The binder covered an exposed β-strand of the DUF2591 domain-containing protein from Aliikangiella coralliicola, together with the loop that follows it and part of a nearby helix. This surface mixed aromatic and aliphatic side chains with charged ones.

The target sequence was: MGGLVMSYTQEQLEAMSDYEINRLVADNENVDYDIFHHIDAECTIHDVNDQSEINYCNNPAQIMPIALGSRIGSAWSYFEGISDYWKAKGSTQRKPGPFVRFESISKDDPYRAICIVYLLMQGDE

The starting design, a 76-residue minibinder, was: DEAFLNFIADRLSPHLPPGASVRVERDPETNSYVIEHRDPGRPRPRRAYVLLDDDRDDDPRRILRAALLAARLLQR

Predicted complex (target, then binder):
Amino acid sequence: MGGLVMSYTQEQLEAMSDYEINRLVADNENVDYDIFHHIDAECTIHDVNDQSEINYCNNPAQIMPIALGSRIGSAWSYFEGISDYWKAKGSTQRKPGPFVRFESISKDDPYRAICIVYLLMQGDE
Amino acid sequence: DEAFLNFIADRLSPHLPPGASVRVERDPETNSYVIEHRDPGRPRPRRAYVLLDDDRDDDPRRILRAALLAARLLQR
């Protein structure tokens, strides 16, 4: 059974919790996970094989190999007097058609932004 | 308590899609109730662990509510 990616807009993804983003990334990577429901708190997901937490949004060891494979880059940006942030960027090429570019931002590190760009790229494919 | 586990499973069953089933187990190692959801469209069952507090949380209504929420998450 092939897992086709459900398409989400950038606005929808940016409104999701880290838990929801992590599930979507795991689904697109065909990773099997269990859900840990902490009563009255957010859920976490865990690899079925060793119960280690899956947290692409906050774990560079988990998301950066995916970013490399998908050619998603990130850079710190600073605008004097306004704000600073991390920006993730990726692109897909439609055939025929132009490159479609995707980007997302995050405040303290790029990992959630990378997840969102990855998911936007999966939805365009 | 087997009776309570079956009660939870029976309360979850009406919310399952056709052909799917649920089983509820107690896992003392993680101090949880484990909800196992088997969907014929998936090669393996999916599990949700409803984690209990370290200090006794034995309110069955709270546990049932948490199990219902966890079961919804398993269905996507």

All structures and binding outcomes described here were predictions drawn from modelled interfaces, not measurements.

In the starting model, the binder's third strand paired with the target strand, with binder Arg47, Tyr49 and Leu51 forming main-chain hydrogen bonds to target Ile35 and His37. The binder's second helix lay alongside, reaching from Ile39 and Asp40 in the target loop to Arg23 in the target helix. Each variant was made by substitution in the binder, starting from the best design so far.

The substitution p.Arg46Lys was predicted to leave the binder about as potent at binding the target as the starting design. In the third strand, binder Arg46 had formed a salt bridge with target Asp27 while lying near the positive charge of target Arg23. Lysine remained near Arg23 and lost the salt bridge, which suggested that this pairing contributed little. Arginine was retained.

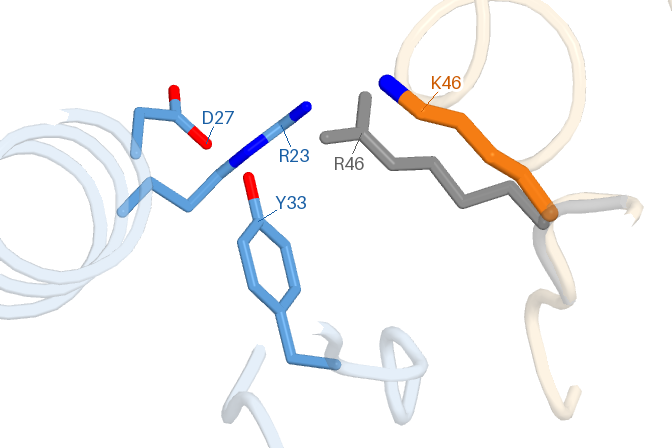
Binder p.Arg46Lys with target Arg23, Asp27 and Tyr33, showing the old side chain in gray, the new one in orange and target residues in blue. Dashes in these pictures mark polar contacts in a single prediction; only those that persist from model to model count as bonds in the text.

The change p.Leu51Thr was made to the binder, and the predicted outcome was a decline in binding. Leucine at this third-strand position had rested against target Phe36 and His38. Threonine preserved the main-chain hydrogen bond to target His37 but touched neither ring, and a new contact between binder Leu69 and target His37 evidently did not compensate. A side chain both shorter and more polar probably suited this aromatic patch poorly, and the variant was set aside.

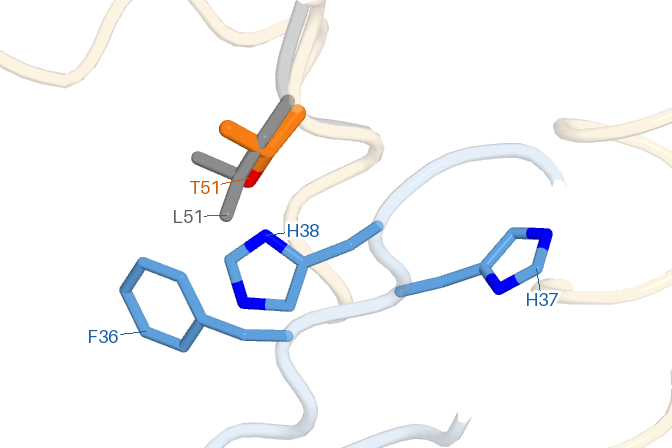
Binder p.Leu51Thr with target Phe36, His37 and His38.

The pair p.Tyr49Ser/p.Val50Tyr appeared severely detrimental to predicted binding. In the middle of the paired strand, binder Tyr49 had lain against target Asp34 and Phe36 while hydrogen bonding to the target backbone, and binder Val50 had contacted target Ile39. The variant could not be placed reliably on the target, so its contacts were unknown. Removal of one aromatic ring, crowding by the new one, or both might have been responsible. Neither substitution was kept.

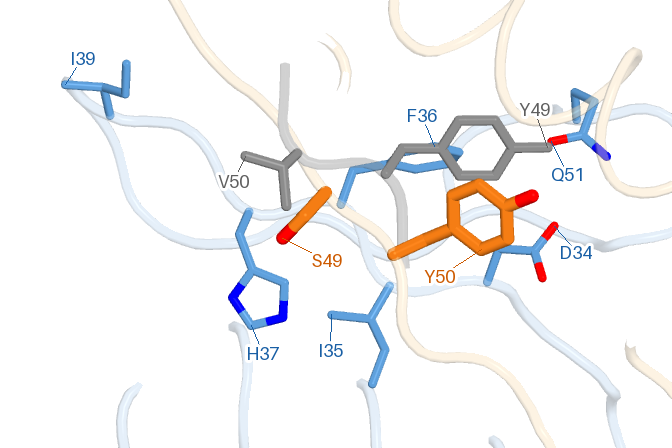
Binder p.Tyr49Ser/p.Val50Tyr with target Asp34, Ile35, Phe36, His37, Ile39 and Gln51.

The p.Ala48Ser variant was compared with the starting design, and its predicted binding was judged worse. Alanine and serine alike only grazed target Ile35 from the third strand. Elsewhere, binder Arg47 lost its packing against target Asp34, while the second helix gained contacts with target His37 and Ile39. These shifts offered no clear explanation, although a hydroxyl beside a hydrophobic side chain may have been costly to strip of water. Alanine stayed.

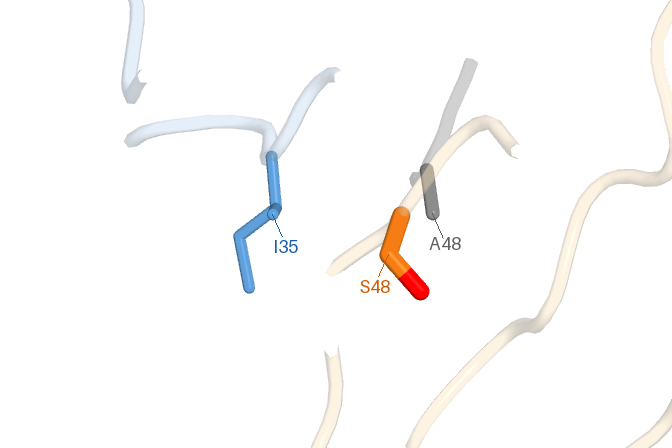
Binder p.Ala48Ser with target Ile35.

According to the prediction, p.Asp58His rendered the binder more potent at binding the target. Neither residue at this loop position made a lasting contact with the target, and the only interface change was loss of the salt bridge between binder Arg46 and target Asp27. The contacts therefore did not explain the gain, though removing a negative charge might have eased repulsion from an acidic target. This variant became the best design so far.

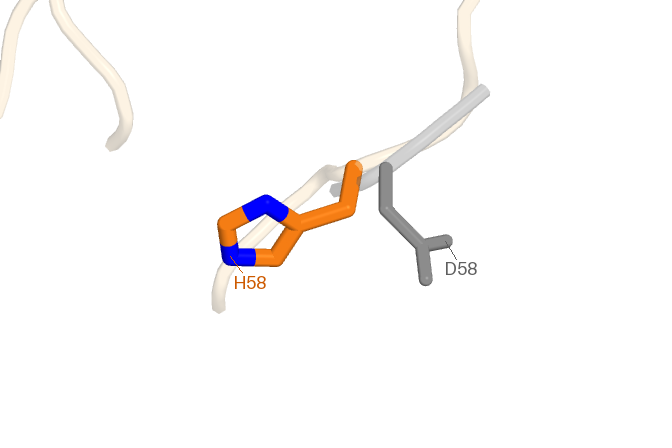
Binder p.Asp58His, with no target residue near enough to be drawn.

Next, p.Ala70Val/p.Arg76Gln was introduced, and the computed outcome was an improvement in binding. In the second helix, binder Val70 reached target His37, which alanine had not consistently touched. At the C-terminus, binder Gln76 kept a backbone hydrogen bond to target Arg23 without placing a positive charge beside it. Binder Ala48, Leu51 and Asp53 also gained packing against target Ile35, His37 and His38, respectively, while binder Arg46 lost a hydrogen bond to target Tyr33. Closer packing and reduced repulsion were both plausible causes, but could not be separated. Both substitutions were carried forward with p.Asp58His.

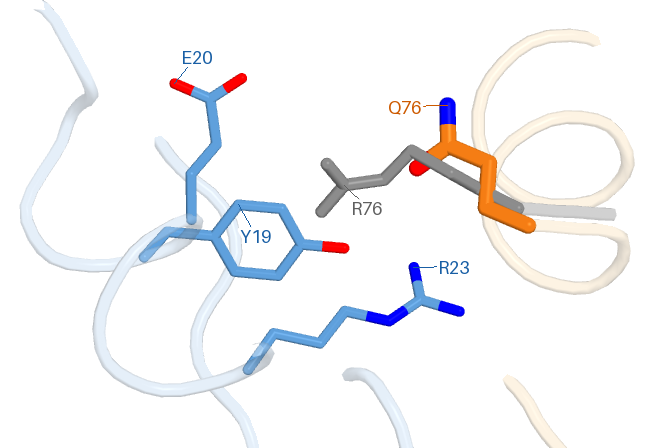
Binder p.Arg76Gln with target Tyr19, Glu20 and Arg23.

On this background, p.Leu12Val/p.Leu51Val appeared inconsequential for predicted binding. Binder position 12, in the first helix, had no stable target contact before or after. Binder Val51 gave up target Phe36 but still packed against target His37 and His38 and kept its main-chain hydrogen bond. Since valine resembles threonine in shape, the result suggested that nonpolar character mattered more than reach to Phe36, although threonine had been tested on an earlier background. The pair was not adopted.

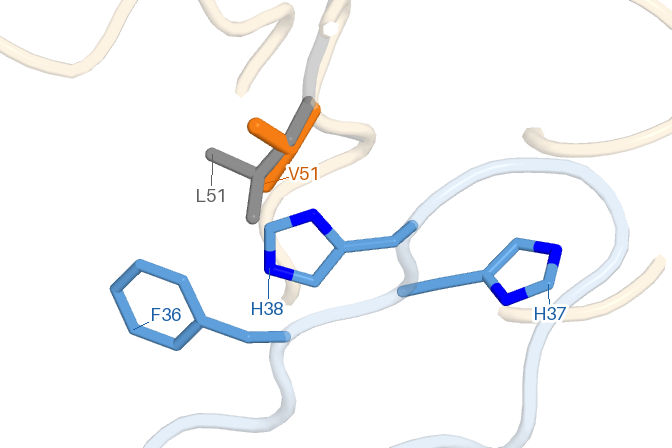
Binder p.Leu51Val with target Phe36, His37 and His38.

The p.Asn6Arg/p.Leu51Val variant was assessed against the best design so far, and its modelled binding was judged about equivalent. Binder Val51 again lost target Phe36 while holding the neighbouring histidines. Neither asparagine nor arginine at position 6 of the binder's first helix engaged the target, and the added positive charge brought no evident benefit. The design was left unchanged.

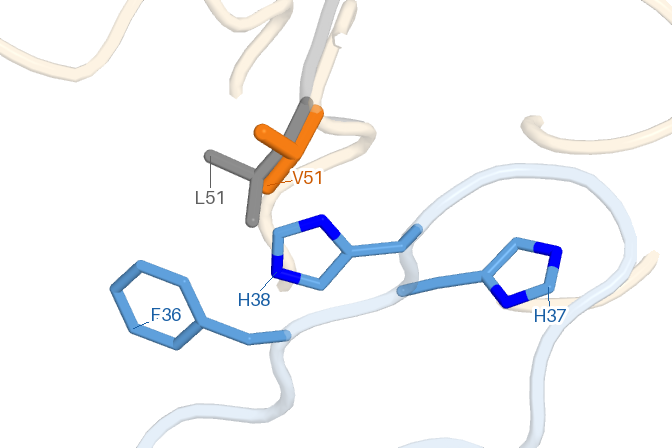
Binder p.Leu51Val beside target Phe36, His37 and His38.

Together, p.Asp53Asn/p.Leu74Ala were predicted to render the binder far less potent at binding the target. Binder Asp53, in the loop after the third strand, had hydrogen bonded to and packed against target His38, whereas asparagine made no persistent contact. In the second helix, binder Leu74 had covered target Ile35, whereas alanine only brushed it and target Arg23. Binder Ala48, Leu51 and Ala66 also lost packing against target Ile35, His37 and Ile39, respectively, despite new contacts from binder Arg44 and Arg46. Either substitution could have loosened the interface, and both were discarded.

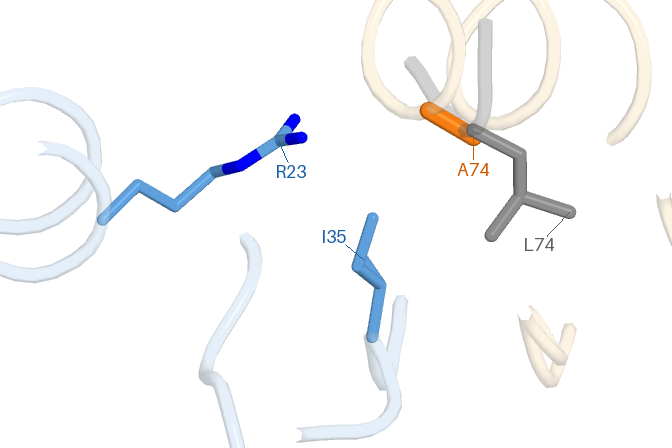
Binder p.Leu74Ala with target Arg23 and Ile35.

When p.Arg65Ile/p.Leu73Phe was introduced into the second helix, the predicted outcome was a steep decline in binding. Isoleucine abolished the salt bridge from binder Arg65 to target Asp40. Binder Phe73 retained leucine's packing against target Tyr19 and its backbone hydrogen bond to target Arg23, and additionally reached target Cys43. The lost charge pair was a plausible cause, but a poor fit of the larger ring could not be excluded, particularly as the hydrogen bonding of binder Gln76 to target Arg23 also changed. The pair was rejected.

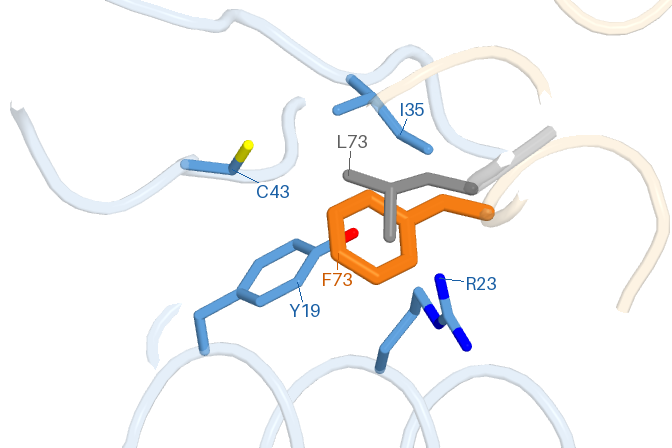
Binder p.Leu73Phe with target Tyr19, Arg23, Ile35 and Cys43.

On its own, p.Leu74Ala appeared strongly detrimental to modelled binding. Alanine again made only glancing contact with target Ile35 and Arg23, and binder Ala48 again lost its hold on Ile35, although binder Arg46 gained contact with target Tyr33. This substitution was thus sufficient for a large decline, probably because leucine helped to bury Ile35, and the separate effect of p.Asp53Asn remained unknown. Leucine was retained.

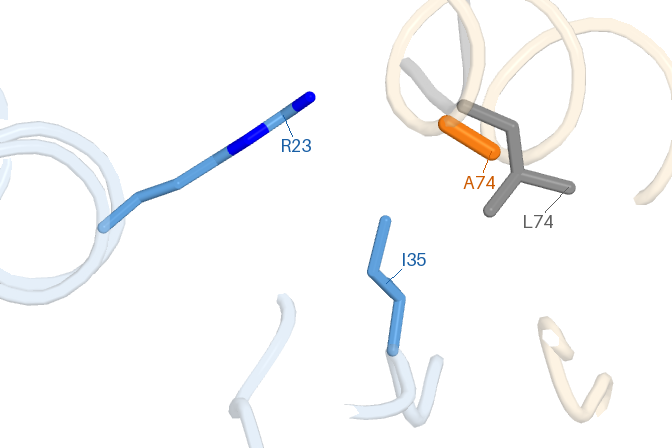
Binder p.Leu74Ala beside target Arg23 and Ile35.

The p.Leu51Gly/p.Leu52Val variant was set against the best design so far, and its predicted binding was judged far worse. Binder Leu51 had spanned target Phe36, His37 and His38, while Leu52, in the adjoining binder loop, had scarcely met target Ile39. No dependable arrangement of the complex emerged. Glycine removes side-chain packing and tends to destabilize strands, which made it a likely contributor, though its effect was not isolated. Neither change was kept.

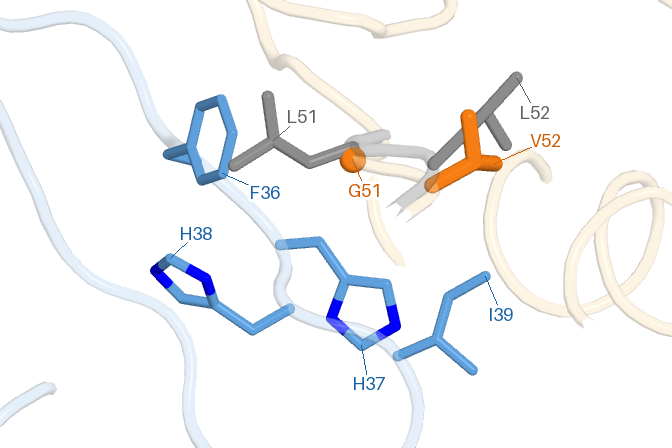
Binder p.Leu51Gly/p.Leu52Val with target Phe36, His37, His38 and Ile39.

The combination p.Arg38Ser/p.Leu51Val was computed to leave the binder about equally potent at binding the target. Binder position 38, in the second strand, had no sustained target contact as arginine or serine, and binder Val51 kept all of leucine's contacts except target Phe36. The interface seemed to accommodate both changes, but neither was carried forward.

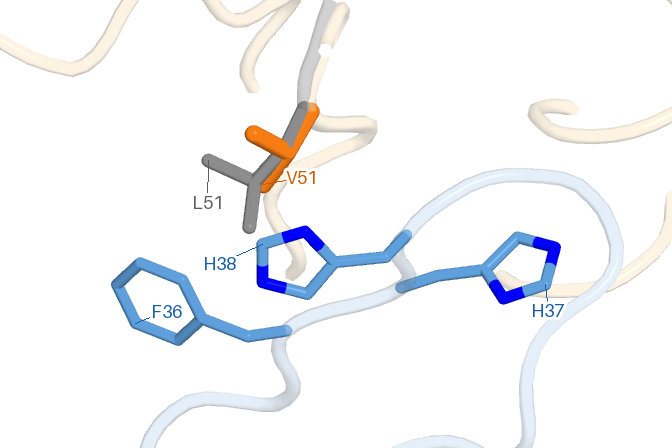
Binder p.Leu51Val shown with target Phe36, His37 and His38.

The single change p.Leu51Val was then made, and the outcome was essentially no change in predicted binding. Packing against target His37 and His38 and the main-chain bond to His37 persisted without the contact to target Phe36. This indicated that valine was tolerated in itself and had not needed rescue by its earlier partners. Leucine remained in place.

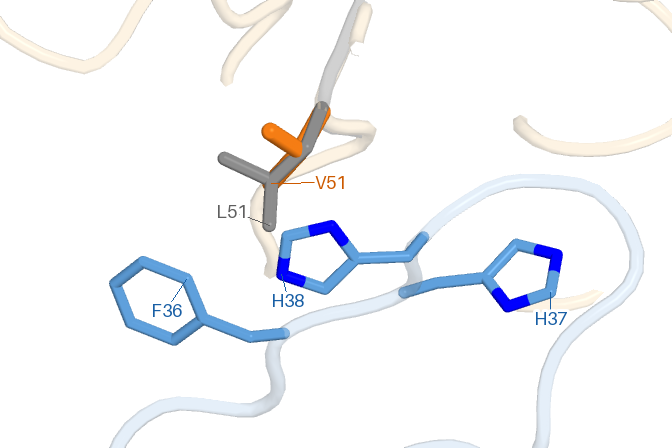
Binder p.Leu51Val alongside target Phe36, His37 and His38.

The substitution p.Asp10Ala appeared inconsequential for computed binding. Neither residue at this first-helix position maintained contact with the target. Removing a negative charge was therefore not a general route to improvement, and any electrostatic benefit at binder position 58 had presumably depended on location. Aspartate was kept.

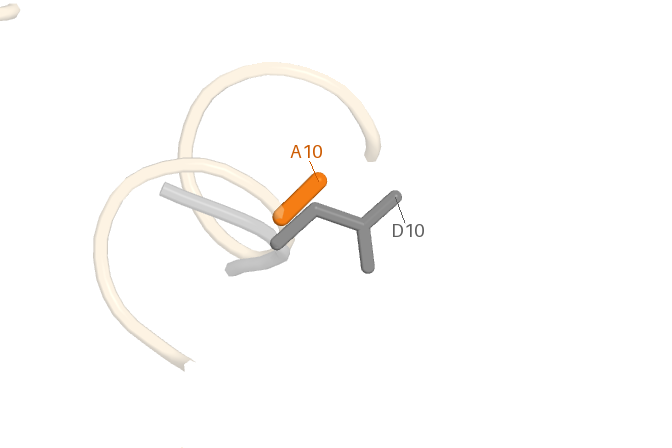
Binder p.Asp10Ala, with no target residue close enough to be shown.

The p.Ala48Leu variant was compared with the best design so far, and its modelled binding was judged much worse. Leucine packed against target Ile35, as alanine had in this background, but binder Leu69 lost contact with target His37, and binder Arg46 gained packing and a hydrogen bond with target Tyr33. The extra bulk on the strand may have disturbed the seating of the second helix. Taken with the serine result, this suggested a site suited to a small, nonpolar residue, and alanine was retained.

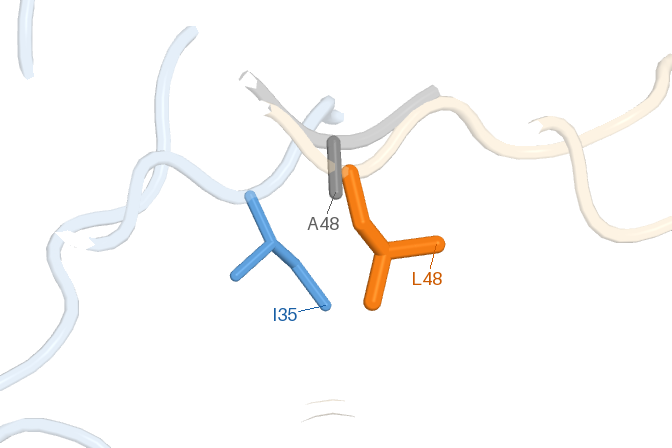
Binder p.Ala48Leu with target Ile35.

The pair p.Leu52Phe/p.Ala66Gly was predicted to render the binder less potent at binding the target. In the loop, binder Phe52 packed against target Ile39, which leucine had only skimmed. In the second helix, binder Gly66 lost alanine's contact with Ile39 and merely grazed target His37. Binder Leu51 gained a main-chain bond to target Ile39 and binder Leu73 reached target Ile35, but Leu51 stopped packing against target His37 and binder Asp53 released target His38. These losses, perhaps with glycine's weakening of the helix, seemed to outweigh the gains. Neither substitution could be blamed alone, and neither was adopted.

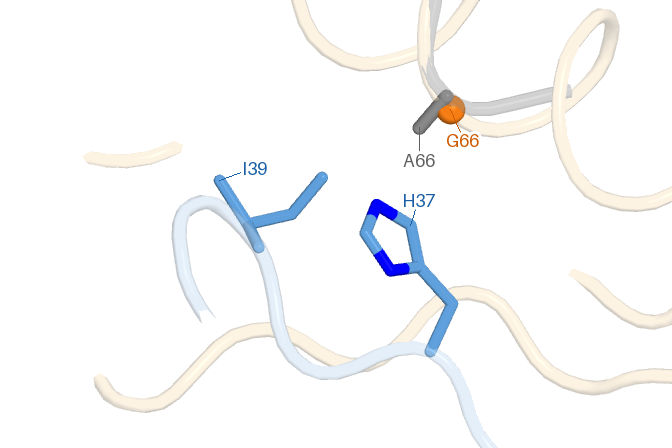
Binder p.Ala66Gly with target His37 and Ile39.

The best design overall carried p.Asp58His/p.Ala70Val/p.Arg76Gln. Its interface was modelled with confidence, and it was predicted to bind far better than the starting design.

Its sequence was: DEAFLNFIADRLSPHLPPGASVRVERDPETNSYVIEHRDPGRPRPRRAYVLLDDDRDHDPRRILRAALLVARLLQQ

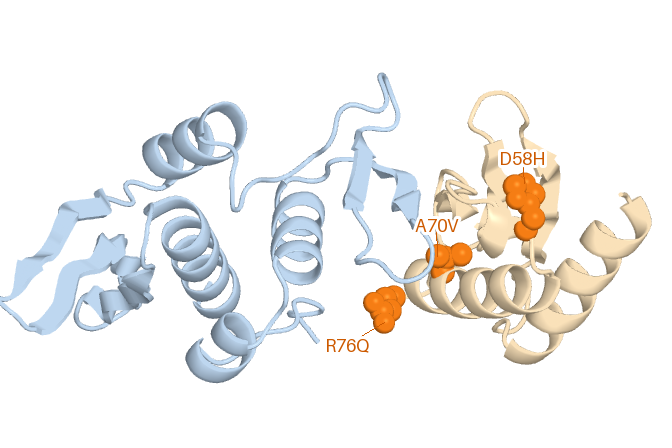
The whole final complex, with the target in pale blue, the binder in pale orange and side chains that differ from the start as orange spheres.

Taken together, the predictions favored a binder that paired a strand with the backbone of target Ile35 and His37 and covered the surrounding side chains closely. On that binder strand, they favored small, nonpolar Ala48, retention of aromatic Tyr49 and aliphatic Val50, which were tested only together, and leucine or valine at position 51. In the binder's second helix, they favored the long hydrophobic side chain of Leu74 against target Ile35. The best model also placed binder Ala66 against target Ile39, binder Leu69 and Val70 against target His37, and binder Leu73 against target Tyr19. Around this core, binder Arg62 and Arg65 paired with target Asp40, binder Asp53 bonded to target His38, and neutral binder Gln76 met target Arg23, although their individual contributions were not isolated. Histidine was favored over aspartate at binder position 58 without any lasting contact. The predictions disfavored serine or leucine at binder position 48, threonine at 51 and shortening to alanine at 74, along with combinations that put glycine into the contacting strand or helix or removed Arg65's salt bridge to the target.